# Fitting an antibody to a bacterial VOC family protein

The starting design is an antibody Fv that sits against a helix of its target, a bacterial VOC family protein, and reaches the neighboring strands and loops. All structures here are computer models, and all binding effects are predicted from them rather than measured.

Target: MSDNPSPTPPSLGQIAITVADVATAKNFYQDVLGLAPLFDAGPNLSFLQTGEVRVMLTTPQGHGEPGKNSVLYFKVSPIAEAYMRMIAAGANAEREPGLTAKMPDHDLWMGFVRDPDGNLVGLMEEVRPSAAAET

Starting design: VH: EVQLQQSGPVLVKPGASVKISCKASGYTFTGYYMHWVRQSNGKSLEWIGRIKAGSGETSYKHNFKDKASLTVDKSSSTAYMELHSLTSEDSAVYYCAREGLYYWGQGTTLTVSS VL: QAVVTQESALTTSPGETVTLTCRSSTGAMTRYKLLNWVQEKPDHLFTGLIAGVSYRLPGVPARFSGSLIGDKAALTITGAQTEDEAIYFCALLYDKQLVFGGGTKLTVL

The predicted pose of the binder on its target:
């Protein structure tokens, strides 16, 4: 009887965010959220980097709709200051950062903003006691 | 550029109601809370409440729940605060301030006098 | 009810460094508190200065900085100028309610 090795889990390479206007969305994801720009492909397609994942901002193609995208959670630190900065810079408020869960080795903090198309954008931080740098 | 333009000064007698407006321009009105704040004696600020312009969801400071009513008109990008059963204690300058507190209206002076 | 406490008045001179503080009755100010620093200049001219503990808002002069000092939030003006004479408020968003401190009147002589 042969053993079947588990398949290598796929990794996330790219995410598309459907937006009404790419230039407007790019200002949010680049200038408010802080993602690194990669390149544009005409007026309706822009690419940014978040960690090892590429974010594609695109106008609707087929059945995609602004405001109906999956929720992405971005790691930020410190989350309260990041939230307040983003609100001041134009992000729509959805939920102030707060303690969401106490895990064995960290406290999970989450908050939410919305982009210009109403897409929900998650903010998250895993706050660890050994950081001690609450100051 | 972001601007918050408030309605002009108001003089009323005790017991009256007034409605103060705050017209927003230069940003997406429905994407933000609007705060309402009053300043008495020329220094102290009291938060009255906030309204999410897109949804109409409100939160009020407890002592203002029966004093103030916050509404919006999305088509005109205007926030409103109605103040009820006014007394001389309500004489103050009233402000709207956009969420994040970077942008403020110019203030509306309310005088309640017999 | 949350109470936010500030010095009522401070006096400084042009070129000096002055620090204003902001304390909350709900516990120590930490980098996880949702606070703002706001300036009121004469003729009811309000504008934000600092979002959160330390984020300086666009257009705010570099001489303004925010920090934590012990349990308090702090606003520091490094090299105060005469136009910095104003009232400074800290505001804390707590339980969906915005709480203002009493304001610090800064006089620059």
């Amino acid at each position: 009887m042969s053993d079947n090795p588990s398949p290598t889990p796929p990794s996330l390479g790219q995410i598309a965010i459907t937006v009404a206007d790419v230039a407007t969305a790019k200002n949010f994801y680049q200038d408010v959220l802080g993602l690194a720009p990669l390149f544009d492909a005409g007026p309706n397609l822009s690419f940014l980097q978040t960690g090892e994942v590429r974010v594609m901002l695109t106008t609707p193609q087929g059945h995609g709709e602004p405001g109906k995208n999956s929720v992405l959670y971005f790691k930020v630190s410190p989350i309260a200051e990041a939230y307040m900065r983003m609100i001041a810079a134009g992000a729509n408020a959805e939920r102030e950062p707060g303690l969401t869960a106490k895990m064995p080795d960290h406290d999970l903090w989450m908050g939410f903003v919305r982009d210009p198309d109403g897409n929900l954008v998650g903010l998250m931080e895993e706050v660890r006691p050994s950081a001690a740098a609450e100051t | 550029e972001v601007q918050l333009q408030q309605s002009g000064p108001v003089l009323v007698k005790p017991g009256a109601s007034v409605k103060i407006s705050c017209k927003a321009s230069g940003y997406t009105f429905t994407g933000y809370y609007m705060h309402w704040v009053r300043q008495s004696n020329g220094k102290s600020l009291e938060w009255i409440g906030r309204i999410k312009a897109g949804s109409g969801e409100t939160s009020y400071k407890h002592n203002f729940k029966d004093k103030a009513s916050l509404t919006v008109d999305k088509s005109s990008s205007t926030a409103y605060m109605e103040l009820h059963s006014l007394t001389s204690e309500d004489s103050a300058v009233y402000y709207c301030a956009r969420e994040g507190l970077y942008y403020w209206g110019q203030g509306t002076t309310l005088t309640v006098s017999s | 009810q949350a109470v936010v406490t500030q010095e009522s008045a401070l006096t400084t001179s042009p070129g000096e460094t002055v620090t204003l503080t902001c304390r909350s009755s709900t516990g120590a100010m930490t980098r996880y508190k949702l606070l703002n620093w706001v300036q009121e200049k004469p003729d009811h001219l309000f504008t934000g200065l600092i979002a959160g503990v330390s984020y300086r808002l666009p257009g705010v002069p570099a001489r303004f900085s925010g920090s934590l000092i012990g349990d308090k939030a702090a606003l520091t003006i490094t090299g105060a100028q005469t136009e910095d004479e104003a009232i400074y408020f800290c505001a804390l968003l707590y339980d969906k309610q915005l709480v203002f401190g009493g304001g610090t009147k800064l006089t620059v002589l």

Numbering is sequential along each chain. Residues marked heavy or light are the antibody's; all others are the target's.

The light chain covers Glu81 and Met84 on the helix and extends to Trp109 and Val127 on the strands. The heavy chain hydrogen-bonds to the backbone of Gly90 and Ala93, and heavy Arg50 forms a salt bridge with Glu96.

## Round 1: heavy Gly31Asn and light Arg31Lys

Q: Heavy Gly31 in CDR-H1 grazes Asn92 and Ala93, while light Arg31 in CDR-L1 rests on Pro78. Is predicted binding preserved with heavy Gly31Asn and light Arg31Lys?

A: Preserved and improved, by prediction, so both carry forward. The asparagine lies against Asn92 and hydrogen-bonds to the backbone of Gly90 and Ala93, and heavy Lys52 gains a hydrogen bond to Asn92. Light Lys31 keeps the Pro78 contact. The added bonds may explain the gain, but neither mutation is tested alone.

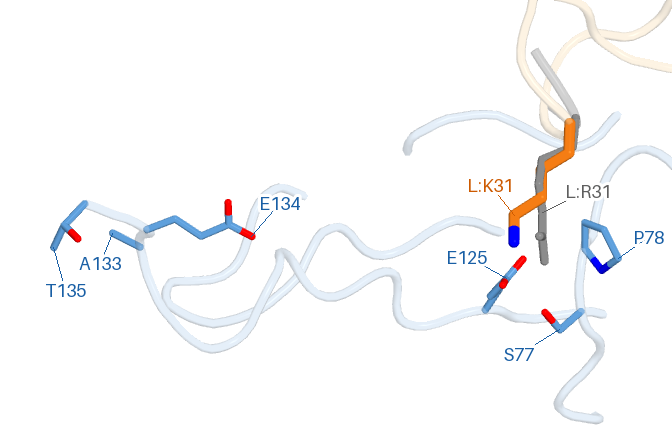
Light Arg31Lys near Pro78 and Glu125, with the old side chain gray, the new one orange and target residues blue. Each close-up shows one of several predicted models, with close polar atoms joined by dashes; the description keeps to bonds found in a majority of the models.

## Round 2: light Ala51His and Gly52Leu

Q: Light Ala51 in the framework and light Gly52 in CDR-L2 both brush Glu81 and Met84. Would one anticipate a drop in predicted binding with histidine and leucine there?

A: Yes, binding is predicted to be far weaker, and the pair is dropped. Modelling finds no reliable placement, perhaps because larger side chains crowd the helix.

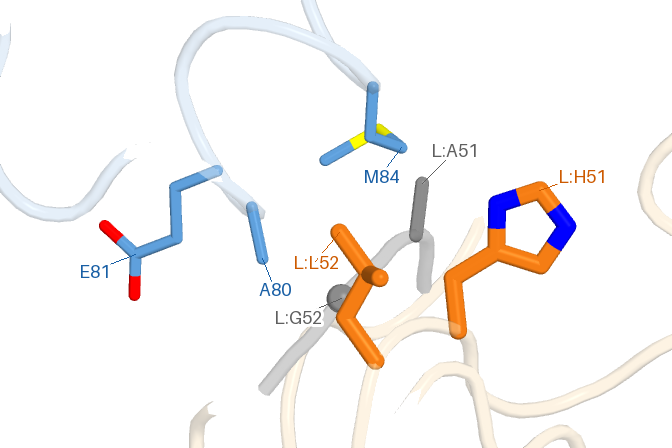
Light Ala51His and Gly52Leu beside Ala80, Glu81 and Met84.

## Round 3: light Ser54Arg

Q: Light Ser54 in CDR-L2 hydrogen-bonds to Glu81 through backbone and side chain. Is arginine predicted to strengthen, weaken or preserve binding?

A: It preserves it, by the computed estimate, so serine stays. A salt bridge to Glu81 replaces the hydrogen bonds, and light Tyr55 loses contact with that glutamate, apparently an even trade.

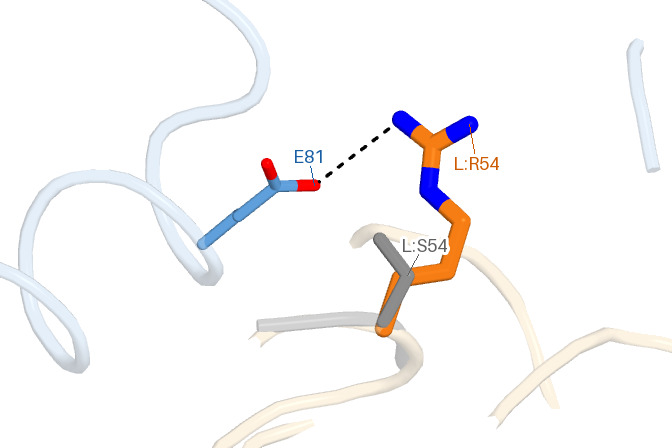
Light Ser54Arg beside Glu81.

## Round 4: heavy Asn31Thr and light Leu34Tyr

Q: Heavy Asn31 engages Gly90, Asn92 and Ala93, while light Leu34 in CDR-L1 nestles among Ala80, Met84, Glu96 and Pro97. Is modelled binding preserved with threonine and tyrosine, respectively?

A: No, predicted binding falls sharply, and both are discarded. No dependable pose emerges. Tyrosine may overfill the leucine's space, or threonine may disrupt the asparagine's hydrogen bonding.

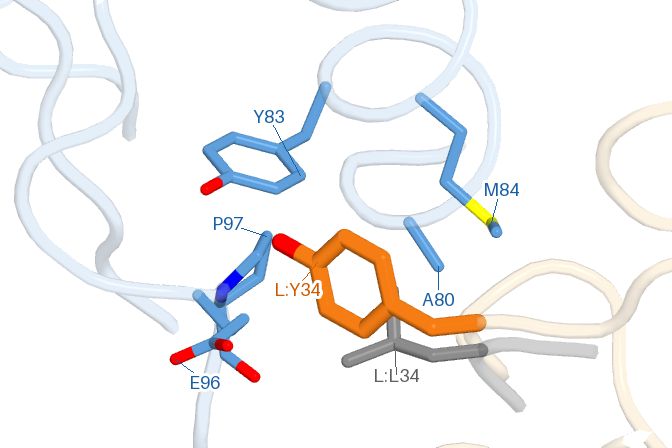
Light Leu34Tyr, laid onto the earlier design's pose, among Ala80, Tyr83, Met84, Glu96 and Pro97.

## Round 5: light Gly52Val

Q: Light Gly52 lies just within reach of Glu81 and Met84. Is a valine variant expected to bind less well than the best design so far?

A: Yes, predicted binding is much weaker, so glycine stays. The variant cannot be placed with confidence. This lone mutation suggests the position needs glycine's small size or backbone freedom.

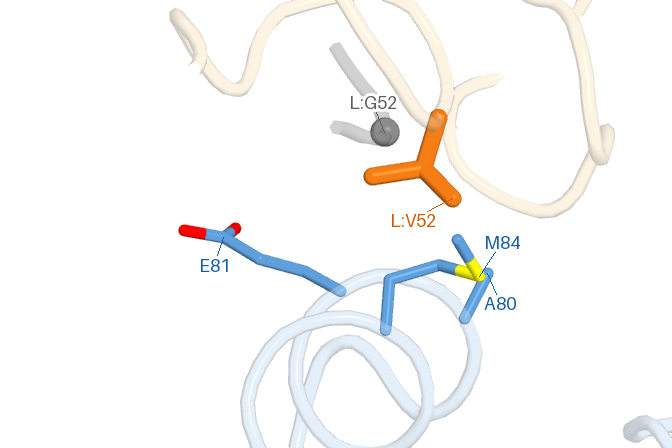
Light Gly52Val beside Ala80, Glu81 and Met84.

## Round 6: light Tyr32Arg and Leu35Asp

Q: In CDR-L1, light Tyr32 lies against Ile79, Trp109, Glu125 and Val127, hydrogen-bonding to Glu125, while light Leu35 skims Met84. What is the best estimate for arginine and aspartate in their places?

A: They weaken predicted binding greatly and are set aside. With no trustworthy pose the cause is uncertain, but placing charges against largely hydrophobic surface is probably costly.

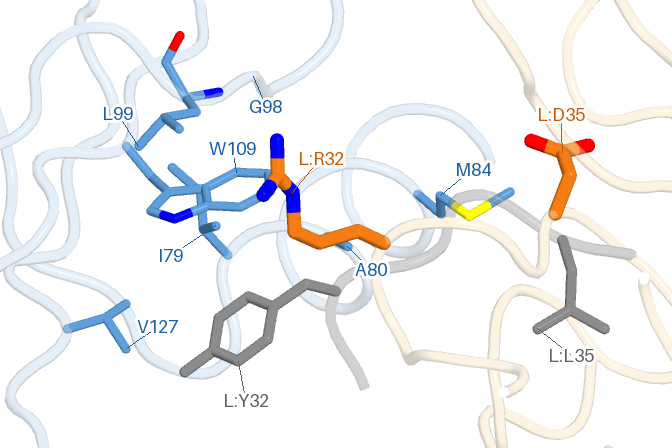
Light Tyr32Arg and Leu35Asp, laid onto the earlier design's pose, near Ile79, Met84, Trp109 and Val127.

## Round 7: heavy Tyr32His and light Tyr32Leu

Q: Heavy Tyr32 in CDR-H1 touches Ile87 and Gly90 and hydrogen-bonds to their backbone; light Tyr32 covers the patch around Trp109. Is computed binding preserved with heavy Tyr32His and light Tyr32Leu?

A: It is predicted to improve, and both are kept. Histidine still meets Ile87 and Gly90, and leucine meets Trp109 and Val127, though the tyrosines' hydrogen bonds vanish. Heavy Arg98 now hydrogen-bonds to the Ala88 backbone, and light Ala51 settles against Met84. Together, the smaller side chains may allow a closer fit.

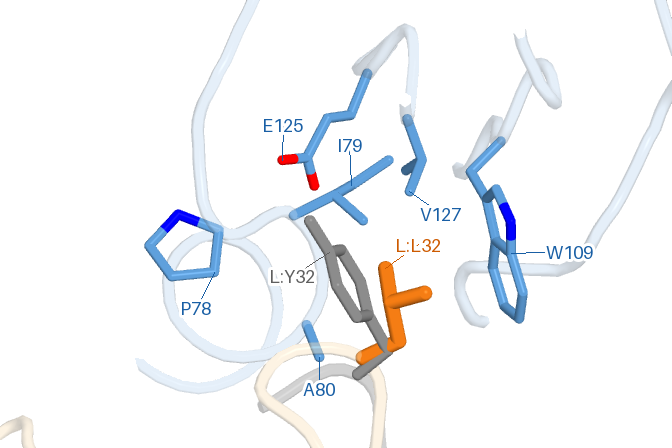
Light Tyr32Leu near Ile79, Trp109, Glu125 and Val127.

## Round 8: heavy Glu99Phe

Q: Heavy Glu99 in CDR-H3 contacts Ile87 and sits near the like-charged Glu96. Would one anticipate a loss of predicted binding with phenylalanine?

A: No, comparable binding is expected, and glutamate stays. The ring only grazes Tyr83, Met84 and Ile87, so looser packing may offset any relief from charge repulsion.

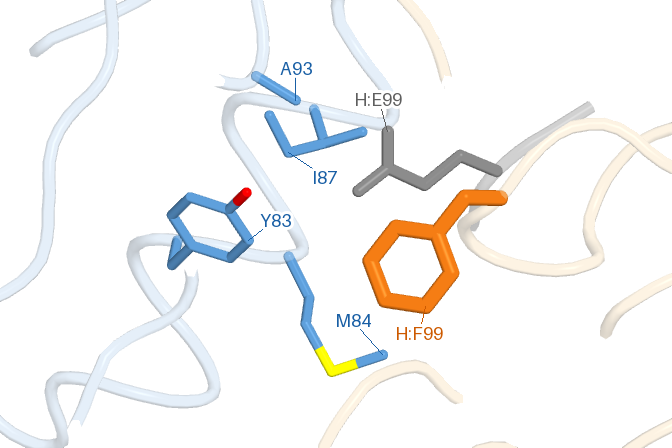
Heavy Glu99Phe near Tyr83, Met84, Ile87 and Ala93.

## Round 9: heavy Gly100Pro

Q: Heavy Gly100 in CDR-H3 makes no consistent target contact. Does proline strengthen, weaken or preserve modelled binding?

A: Strengthens it, by this prediction, and proline joins the best design so far. Its ring rests on Ile87 and Ala88 at the helix's end, adding hydrophobic contact and possibly stiffening the antibody loop.

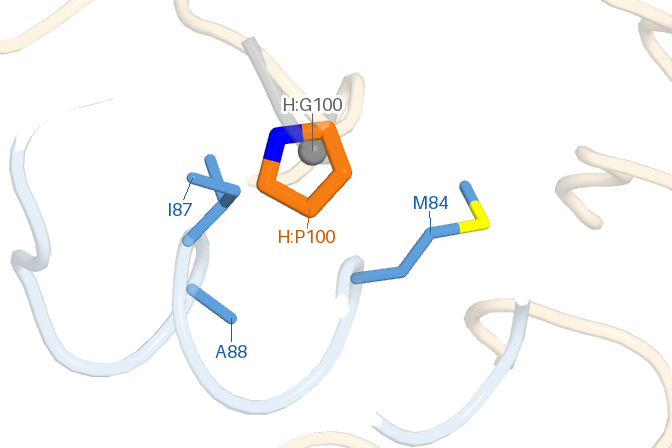
Heavy Gly100Pro beside Met84, Ile87 and Ala88.

## Round 10: light Tyr94Glu

Q: Light Tyr94 in CDR-L3 has no lasting contact with the target. Is binding expected to hold with glutamate?

A: Yes, predicted binding is essentially preserved, and tyrosine remains. Glutamate finds no partner either, which likely explains the indifference.

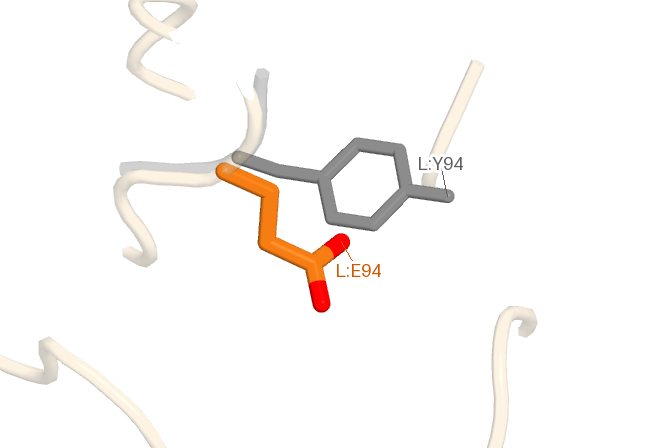
Light Tyr94Glu, with no target residue close enough to draw.

## Round 11: heavy Asn31Leu and Glu99Met

Q: Heavy Asn31 touches Ala91 and Asn92 and bonds to the backbone of Gly90 and Ala93; heavy Glu99 touches Ile87. Would one anticipate a fall in computed binding with leucine and methionine, respectively?

A: Yes, binding is predicted to be weaker, and neither is kept. Leucine retains Asn92 and the Ala93 bond but loses Ala91 and the Gly90 bond, while methionine meets Met84. Heavy Lys52 loses its packing against Ala93, though the light Val53 backbone gains a hydrogen bond to Glu81. Losing asparagine's polar amide may matter, but the mutations' effects cannot be separated.

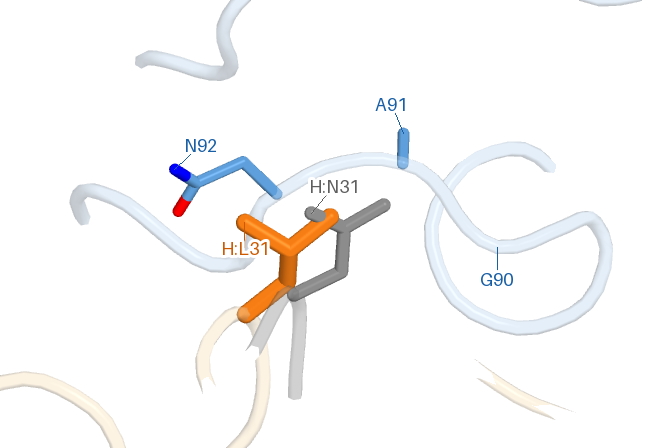
Heavy Asn31Leu beside Gly90, Ala91 and Asn92.

## Round 12: heavy Arg98Gly and light Leu32Lys

Q: Heavy Arg98 in CDR-H3 hydrogen-bonds to the backbone of Ile87 and Ala88, and light Leu32 contacts Trp109 and Val127. What is the best estimate for heavy Arg98Gly with light Leu32Lys?

A: The pair weakens computed binding and is dropped. Lysine keeps the leucine's contacts and adds a salt bridge to Glu125, and heavy His32 gains bonds to the backbone of Ile87 and Ala91. However, glycine holds nothing steadily, and heavy Pro100 loses Ile87. The losses at the helix's end plausibly outweigh the gains.

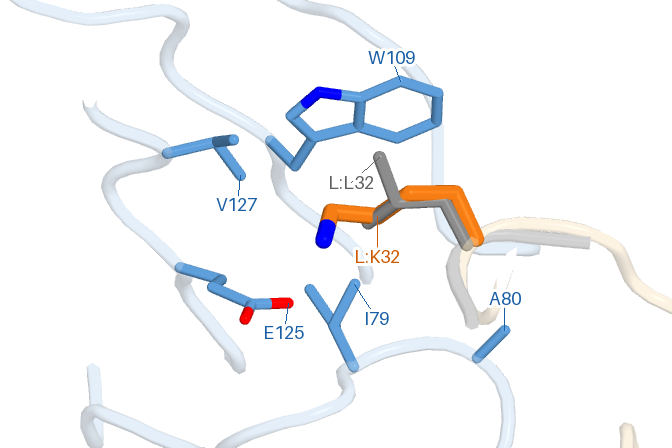
Light Leu32Lys near Trp109, Glu125 and Val127.

## Round 13: heavy His32Tyr

Q: Heavy His32 rests against Ile87 and Gly90. Is modelled binding preserved when tyrosine returns?

A: No, predicted binding is reduced, so histidine stays. Tyrosine regains its hydrogen bonds to the backbone of both, but heavy Arg98 loses its bonds to Ile87 and Ala88, and heavy Asn31 loses Ala91. The larger ring seems to gain at its neighbors' expense.

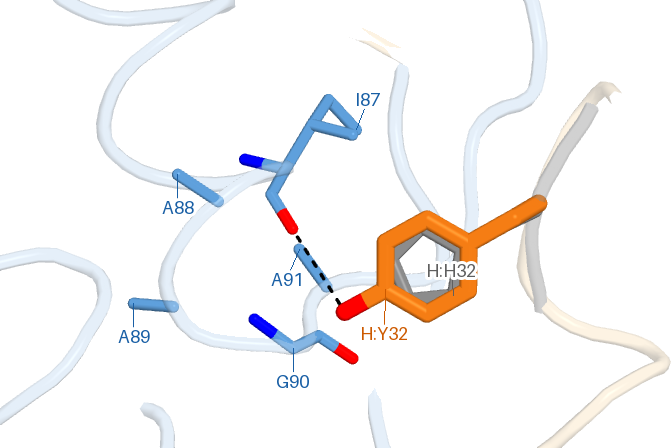
Heavy His32Tyr beside Ile87, Ala88, Gly90 and Ala91.

## Round 14: light Lys33Ser and Tyr55Phe

Q: Light Lys33 in CDR-L1 brushes Ala80, and light Tyr55 in CDR-L2 lies against Glu81 and Arg85. Is a variant with serine and phenylalanine there expected to bind less well?

A: No, similar binding is predicted, and the pair is not adopted. The contacts persist, suggesting that the lysine's charge and the tyrosine's hydroxyl contribute little.

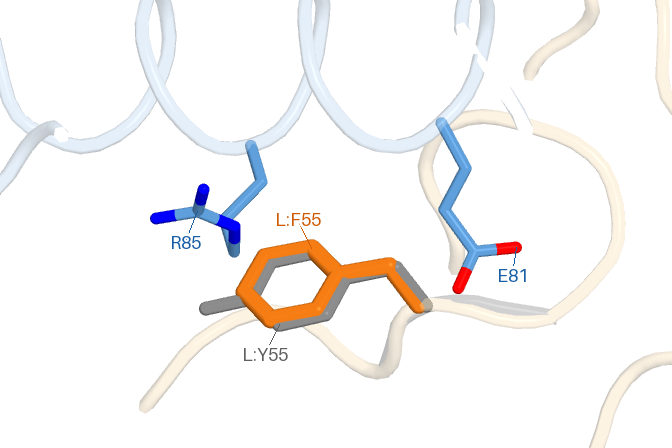
Light Tyr55Phe beside Glu81 and Arg85.

## Round 15: heavy His32Val

Q: Heavy His32 meets Ile87 and Gly90 where the helix becomes a loop. Does valine strengthen, weaken or preserve predicted binding?

A: Preserves it, as modelled, and histidine is retained. Valine touches only Ile87, so being smaller than tyrosine may matter more than having a ring.

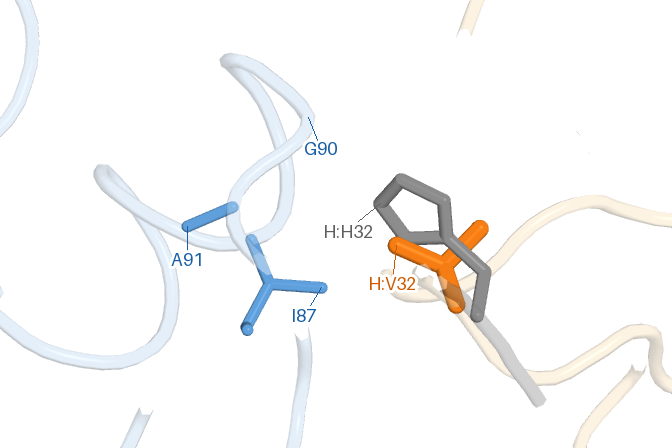
Heavy His32Val near Ile87, Gly90 and Ala91.

## Round 16: heavy Tyr102Trp

Q: Heavy Tyr102 in CDR-H3 just reaches Ala88. Is computed binding preserved with tryptophan?

A: Yes, it is predicted to be about the same, so tyrosine stays. Tryptophan meets Ala88 more fully, and heavy His32 trades its packing against Ile87 for a hydrogen bond to that residue's backbone, while heavy Arg98 loses its own bond there. These shifts appear to cancel.

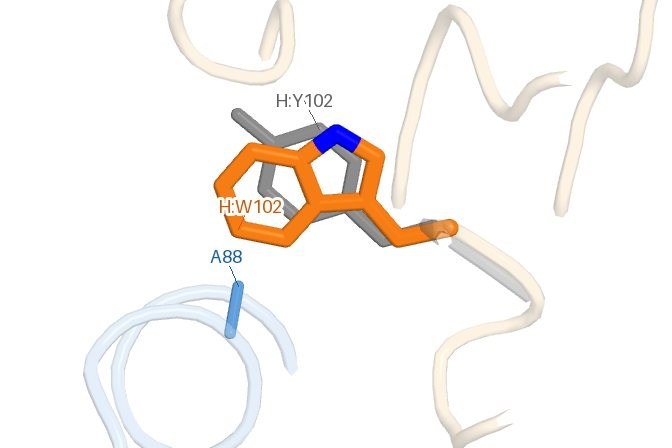
Heavy Tyr102Trp beside Ala88.

## The resulting design

The overall best comes from round 9 and carries heavy Gly31Asn, Tyr32His and Gly100Pro with light Arg31Lys and Tyr32Leu. It is predicted to bind far better than the start, with moderate confidence in the modelled interface.

Final design: VH: EVQLQQSGPVLVKPGASVKISCKASGYTFTNHYMHWVRQSNGKSLEWIGRIKAGSGETSYKHNFKDKASLTVDKSSSTAYMELHSLTSEDSAVYYCAREPLYYWGQGTTLTVSS VL: QAVVTQESALTTSPGETVTLTCRSSTGAMTKLKLLNWVQEKPDHLFTGLIAGVSYRLPGVPARFSGSLIGDKAALTITGAQTEDEAIYFCALLYDKQLVFGGGTKLTVL

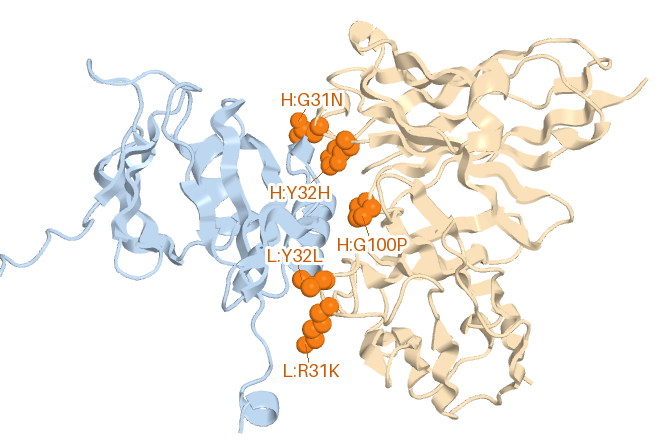
The whole final complex, with the target pale blue, the antibody pale orange and side chains that differ from the start as orange spheres.

## What this target wants from a binder

Along Ile87 to Ala93, the predictions favor hydrogen bonds to the target's backbone combined with compact packing. Heavy Asn31 and Arg98 supply such bonds, though neither position is varied alone. Proline suits heavy position 100, and histidine or valine suits heavy position 32. Heavy Arg50 and Lys52, never mutated, supply a salt bridge to Glu96 and hydrogen bonds to Asn92 and Ala93, respectively.

On the light chain, the favored design sets light Leu32 against Trp109 and Val127, and light Leu34 against Ala80 and Met84. Serine or arginine at light position 54 serves as a polar partner for Glu81, and tyrosine or phenylalanine at light position 55 covers Glu81 and Arg85.

The predictions argue against enlarging light Gly52 or restoring heavy Tyr32. Less certainly, since the mutations come in pairs, they disfavor bulky rings at light positions 34 and 51 and charges at light positions 32 and 35. Overall, they favor side chains that fit closely while leaving their neighbors' contacts intact.